# Shaping a minibinder for a MerR family regulator

The target is a MerR family transcriptional regulator from Pseudomonadota: MRRPRSPLHVEAMLDDLWLDMDALCRAAGVDAGWVRMRTAEGLLPAPPLGARDEGRFDAALLRRVRRMALLERDFDAVPELAALVADMEAEIERLRRRLDALAGLGWDEPR

The starting design is a 65-residue minibinder: PSIDELAIEAVITFEEVVEESDDVELQQELFDVLEELVEAAKEGDEEEVEELLEEFDEIVEEIKQ

The predicted pose of the binder on its target:
Amino acid sequence: MRRPRSPLHVEAMLDDLWLDMDALCRAAGVDAGWVRMRTAEGLLPAPPLGARDEGRFDAALLRRVRRMALLERDFDAVPELAALVADMEAEIERLRRRLDALAGLGWDEPR
Amino acid sequence: PSIDELAIEAVITFEEVVEESDDVELQQELFDVLEELVEAAKEGDEEEVEELLEEFDEIVEEIKQ
Repeated sequence: MRRPRSPLHVEAMLDDLWLDMDALCRAAGVDAGWVRMRTAEGLLPAPPLGARDEGRFDAALLRRVRRMALLERDFDAVPELAALVADMEAEIERLRRRLDALAGLGWDEPR
Repeated sequence: PSIDELAIEAVITFEEVVEESDDVELQQELFDVLEELVEAAKEGDEEEVEELLEEFDEIVEEIKQ
């Protein structure tokens, strides 16, 4: 039941940073088969843009993969449930950012 | 590990540390180092990332004490 203590949004720092498949797997504690199976099941986004191969992943995907893996490992959640929880958590964070922006000038809002 | 991976891990570590600590001055110092570390990673400056990561880790250890 804790709230973020800082209004700083570190997610913007991660823009333009990329992981290949090996790095994603190391950072999330999964293997490539895990990632590909869940992508094929529609639980992870398909690889983007044709100019990028399937080995270019952003930090948002890393966070999702780490969260799903934790839920599957620690709670024995089936992959579909892990994905649902991750989706709900991401939507909650998105809504909280919108509320912060509406409540006034946040750290990310230009002056 | 790639420098992009190191920067991403540092951001994740920062988020976890901020939730567990109430030392605002050290948190701000850690954030300042993190910003420099991420900028160095976007520029591809591996040596600077390694130097900043050492500083980052030292501050994290100080916070956890």

The site is a largely hydrophobic stretch of the target that includes V10, M13, L14, L17 and L19. The binder's first helix lays I8, V11, F14 and E15 along it, while its second gathers F31, L34, E35 and V38 around target M13. Binder D4 and K42 hydrogen-bond to the target's backbone, and binder E5 forms a salt bridge with target R26.

All structures and binding effects here are model predictions, so experiments could disagree. Each variant is made from, and compared with, the best design so far, called the parent.

## The hydrophobic face of the first helix

Does V11L hurt binding to the target? Yes, predicted binding suffers. Binder V11 rests against target V10 and L14, but with leucine there, the model cannot place the binder reliably. Leucine reaches farther than valine and may crowd this spot.

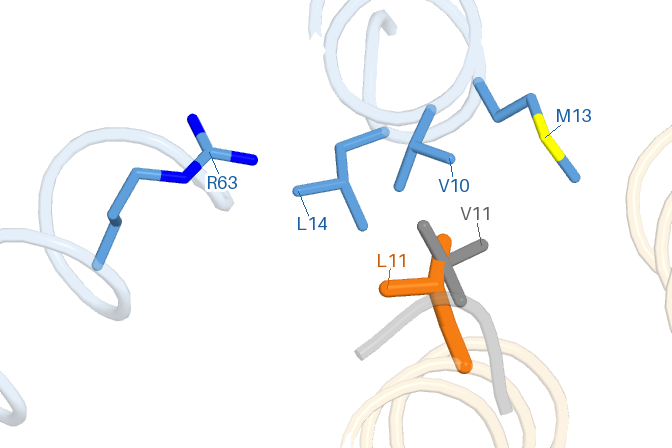
V11L beside target V10, M13 and L14, with the old side chain gray, the new one orange and target residues blue. Only one of the repeated predictions is pictured each time, with dashes for its possible hydrogen bonds; the description keeps to bonds found in a majority of the models.

Does I8L make the complex less stable? Yes, it is predicted to be less stable. Binder I8 sits against target L14, L17 and L19, and the variant has no dependable binding arrangement. Isoleucine and leucine are the same size and differ in where they branch, which suggests that shape matters here.

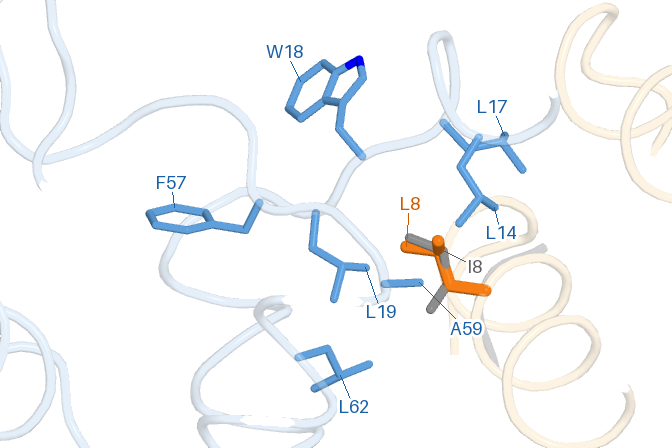
I8L among target L14, L17, W18 and L19.

## The second helix around target M13

Is K42F better, worse or a tie? Worse, in the prediction. Binder K42 hydrogen-bonds to the backbone of target M13 and D15 and leans on L17. Phenylalanine could offer nonpolar contact, but its side chain cannot donate those bonds. That may be why the variant's placement becomes uncertain.

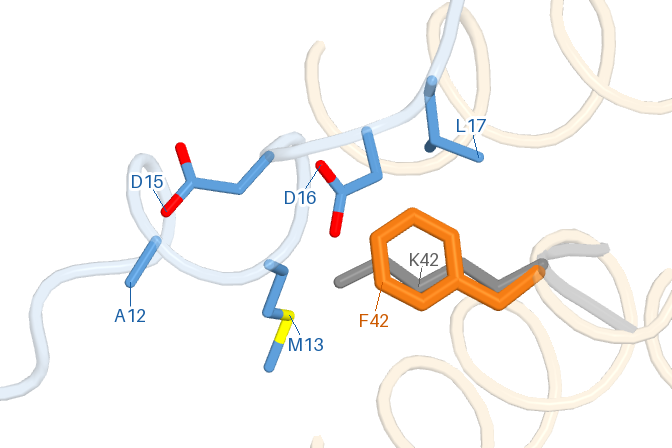
K42F, laid onto the parent's pose, near target M13, D15 and L17.

Is binding lost with E35L? Yes, modelled binding declines. Binder E35 touches target M13, so leucine looks like a natural match, yet no convincing complex emerges. Perhaps this position also faces water and suits a side chain with a polar tip.

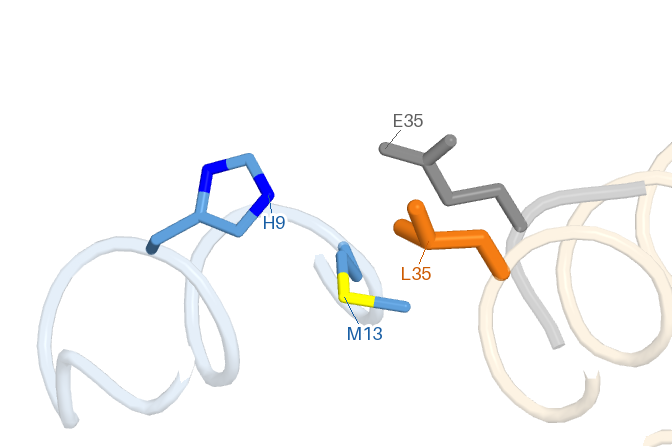
E35L next to target H9 and M13.

Is F31K+K42A a stronger binder? No, it is expected to be weaker, and how it would dock is unclear. The pair removes both the ring that meets target L8 and M13 and the lysine that bonds to the target's backbone. Either loss could be responsible, and the starting design remains the parent.

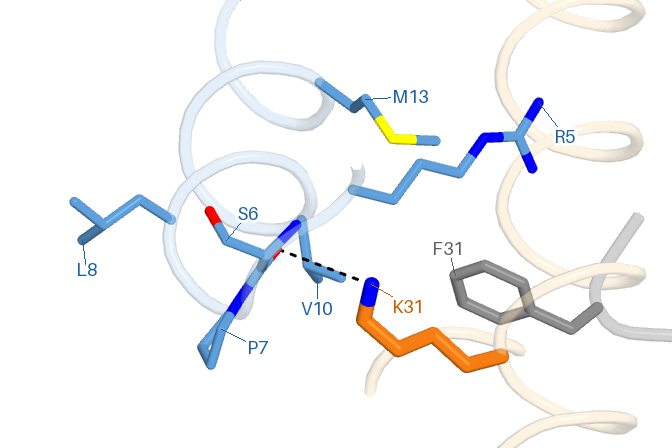
F31K near target L8, V10 and M13.

## Facing target V10 and the leucine patch

Would F14Y hurt binding? No, it is predicted to help, and the variant becomes the parent. Binder F14 lies against target V10, whereas tyrosine only grazes target R5 and V10. Elsewhere, binder E35 gains a salt bridge with target R2. A hydroxyl may suit this partly polar setting, but the contacts do not clearly explain the gain.

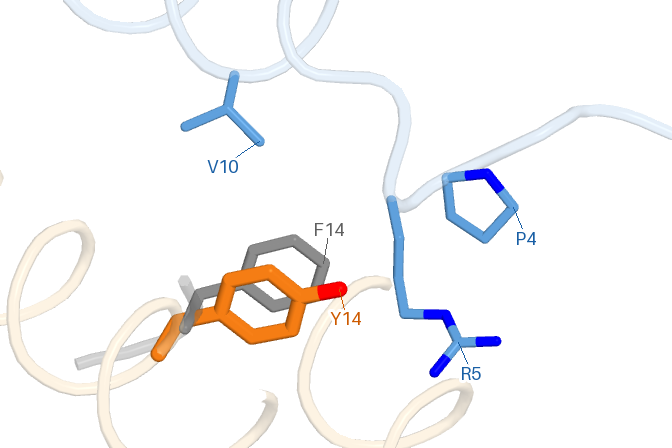
F14Y beside target P4, R5 and V10.

Does I8F destabilize the association? No, the computed association becomes more stable, and F8 is carried forward. The ring keeps isoleucine's contacts with target L14, L17 and L19 and also reaches W18, D58, A59 and L62. It probably fills a pocket that isoleucine only partly occupies.

Other contacts adjust too. Binder V11 gains contact with target V10, while binder E15 leaves both that valine and the like-charged target E11. The salt bridge to target R2 disappears, so this variant's advantage does not depend on it.

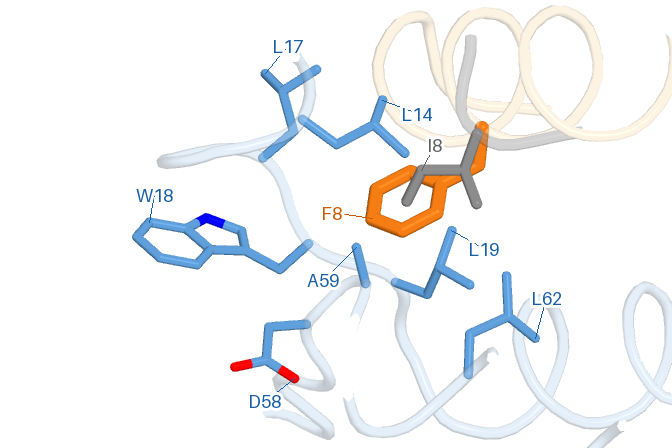
I8F among target L14, L17, W18, L19, D58, A59 and L62.

Better, worse or a tie: where does F31Y+V38A fall? Better, by prediction, and both mutations join the parent. Binder F31, which by now touches target R5 and M13, becomes a tyrosine against V10 and M13. Alanine at binder position 38 keeps valine's contact with target M13.

Binder E15 also returns to target V10, and binder A41 meets target L17. A smaller residue at 38 may let the helix settle closer, but neither mutation can be credited alone.

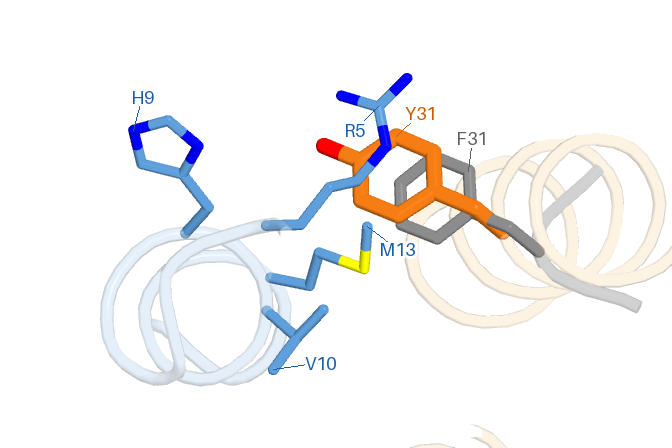
F31Y near target R5, H9, V10 and M13.

## Around target L17 and along the first helix

Does A41V cost any binding? Yes, predicted binding falls sharply. Binder A41 sits against target L17, and with valine the model finds no trustworthy fit. The likely reason is that this close approach leaves no room for extra methyl groups. Valine is also less comfortable in a helix than alanine.

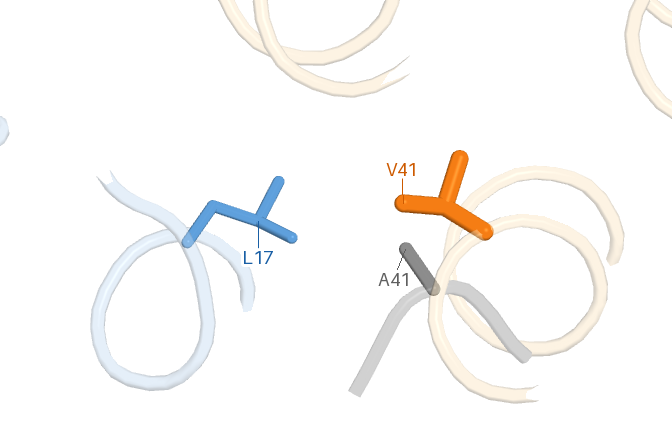
A41V beside target L17.

Does F8M+A38F bind more strongly? No, it is predicted to bind far more weakly. Methionine touches the same pocket residues as F8, and the new ring at 38 reaches target L17 as well as M13, but the binder shifts. Binder D4 and K42 lose their hydrogen bonds to the backbone of target W18 and M13, respectively, and binder A41 leaves target L17.

Binder I12 and E15 pick up target R63, though E15 also nears the like-charged target E11. The bulk at 38 may be levering the helix away, but this pair cannot separate that from the loss of F8.

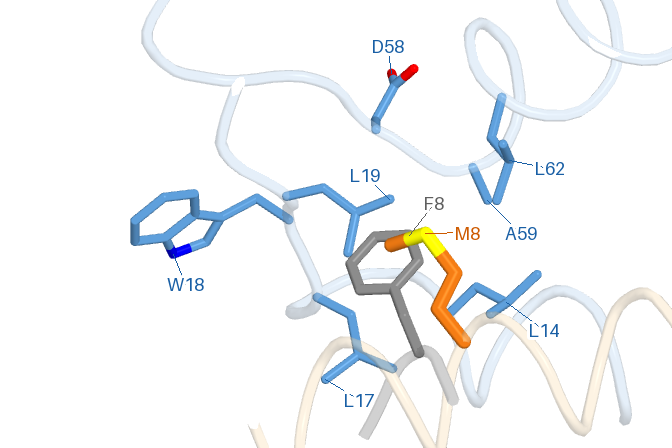
F8M among target L14, L17, W18, L19 and L62.

Is E9D+Y14H harmful to binding? Yes, modelled binding suffers. Binder E9 only brushes target A27, and the shorter aspartate makes no lasting contact. Binder Y14 rests on target V10 in this parent, whereas histidine hardly reaches it, and binder E15 loses that contact too. Poorer coverage of target V10 is a plausible cause, although E9D may contribute.

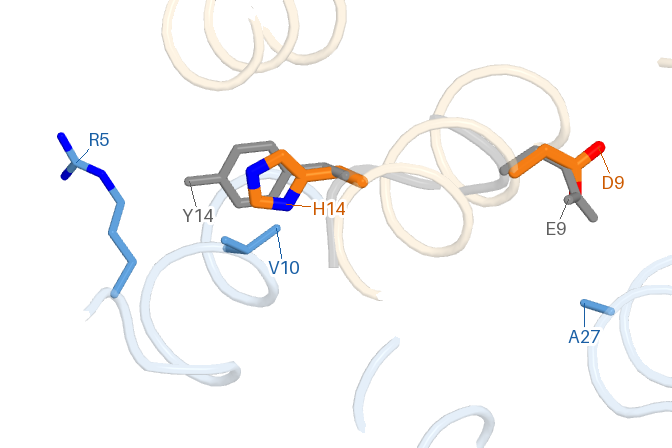
E9D+Y14H with target R5, V10 and A27.

Does F8M alone make the complex less stable? Yes, much less stable in the model, even with A38 left in place. Methionine keeps all of the ring's neighbors. Binder E15 even gains a salt bridge with target R63, and binder K42 adds a hydrogen bond to the backbone of target A12 and packing against M13. These contacts do not explain the drop. A flat, rigid ring may simply fill the pocket better than a flexible chain.

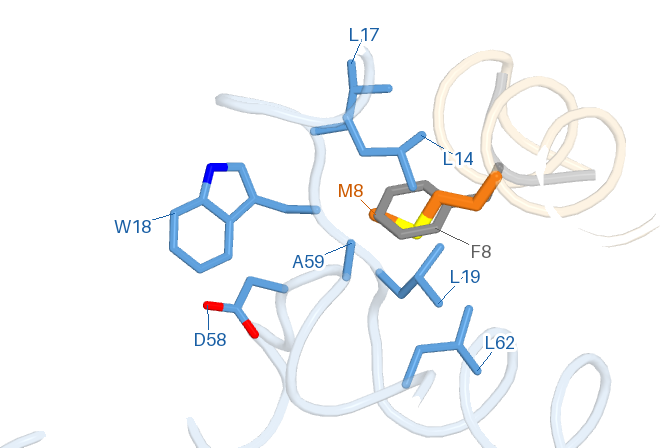
F8M with target L14, L17, W18, L19, D58, A59 and L62.

## The binder's tail and the edge by target M13

Would you call Q65A better, worse or a tie? A predicted tie, so the parent keeps Q65. Neither glutamine nor alanine makes lasting contact with the target from this position at the binder's tip, which probably explains the indifference.

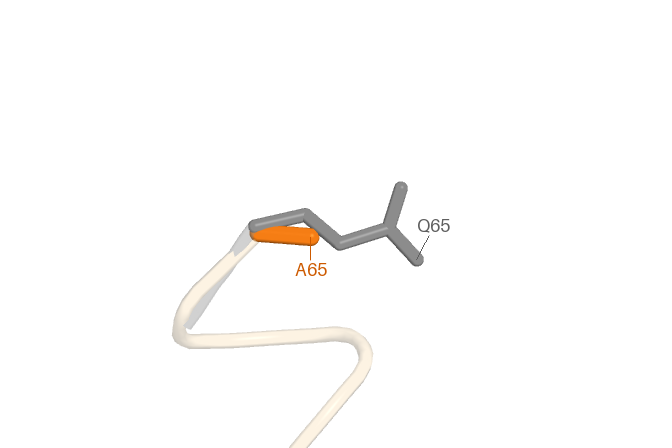
Q65A, with no target residue close enough to be drawn.

Is binding lost with E35K? No, it is expected to be preserved, and the parent stays unchanged. Lysine touches target M13 just as glutamate does, so the sign of the charge seems unimportant. Both have a nonpolar stem and a charged tip, and the lack of such a tip may explain the earlier E35L result.

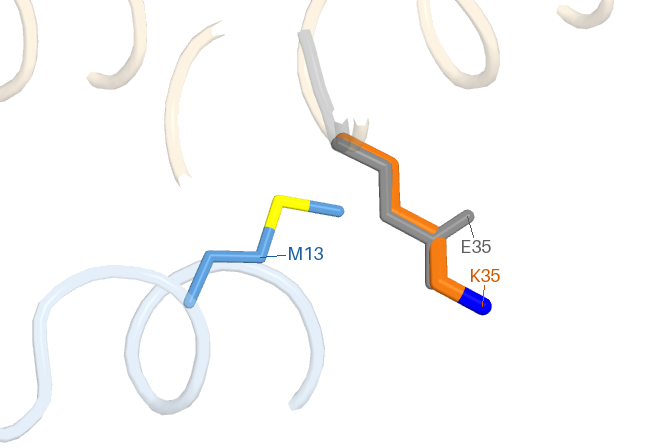
E35K beside target M13.

## Packing across both helices

Is F8W+E35F a stronger binder? No, it is predicted to be far weaker, with no reliable bound structure. Tryptophan may be too large for the pocket F8 fills by target L14, L17 and L19. Phenylalanine at 35, like leucine before it, removes the charged tip next to target M13. Either mutation, or both, could do the damage.

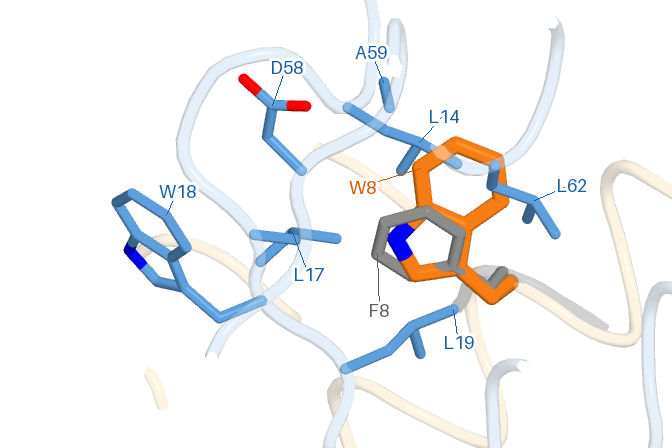
F8W among target L14, L17, W18, L19 and L62.

Does V11I hurt binding? Yes, predicted binding suffers badly. Binder V11 nestles against target V10 and L14, and adding just one carbon leaves the binder without a clear placement. Isoleucine keeps valine's branching near the backbone, so together with V11L this points to size as the problem.

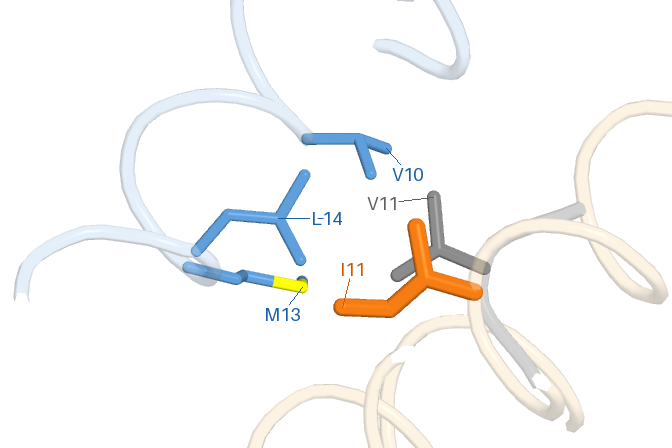
V11I near target V10, M13 and L14.

Does Y31N make the association less stable? Yes, computed stability drops. Binder Y31 covers target V10 and M13, while asparagine only skims H9 and M13. Binder E15 also loses target V10. New contacts from binder I12 to target A27 and from binder K42 to target L14 apparently cannot make up for the ring.

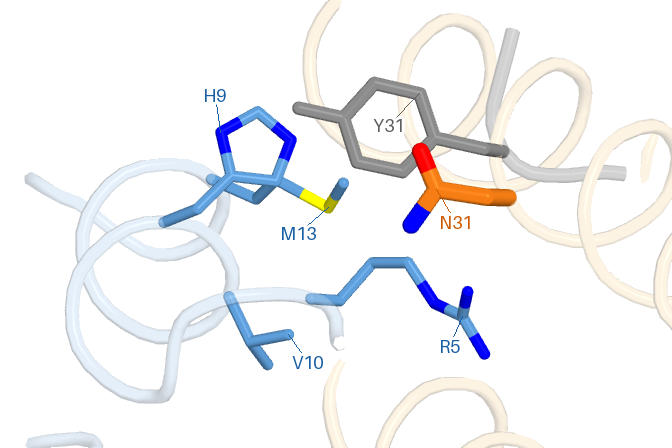
Y31N beside target R5, H9, V10 and M13.

## The whole interface

The best design carries I8F+F14Y+F31Y+V38A: PSIDELAFEAVITYEEVVEESDDVELQQELYDVLEELAEAAKEGDEEEVEELLEEFDEIVEEIKQ

It is predicted to bind far better than the starting design, and its interface is modelled with confidence.

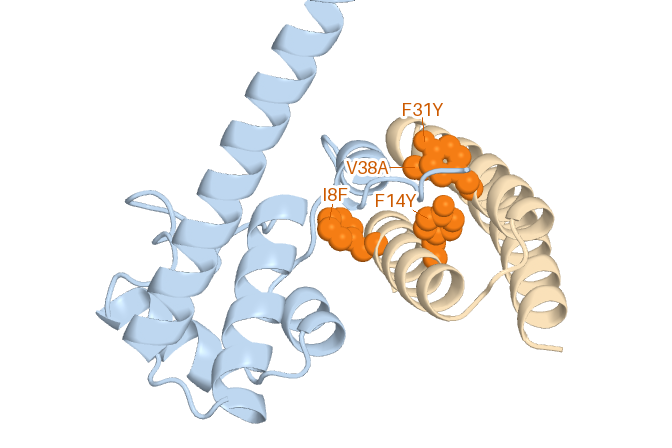
The final complex, with the target pale blue, the binder pale orange and side chains that differ from the start as orange spheres.

The predictions favor phenylalanine at binder position 8, reaching into the pocket formed by target L14, L17, W18, L19, D58, A59 and L62. Isoleucine, leucine and methionine all do less well, and tryptophan fares poorly in the one pairing tried. Tyrosines at binder positions 14 and 31 cover target V10, with Y31 also meeting target M13, although the gain from F31Y cannot be separated from V38A.

Beside these rings, the predictions favor small side chains: valine at 11, alanine at 41 and, less certainly, alanine at 38. They also favor keeping lysine at 42, which, like binder D4, hydrogen-bonds to the target's backbone. Position 35 accepts either glutamate or lysine. The changes to avoid are extra bulk at 11 or 41, loss of the ring at 8 or 31, and hydrophobic replacements for the charged residues at 35 and 42.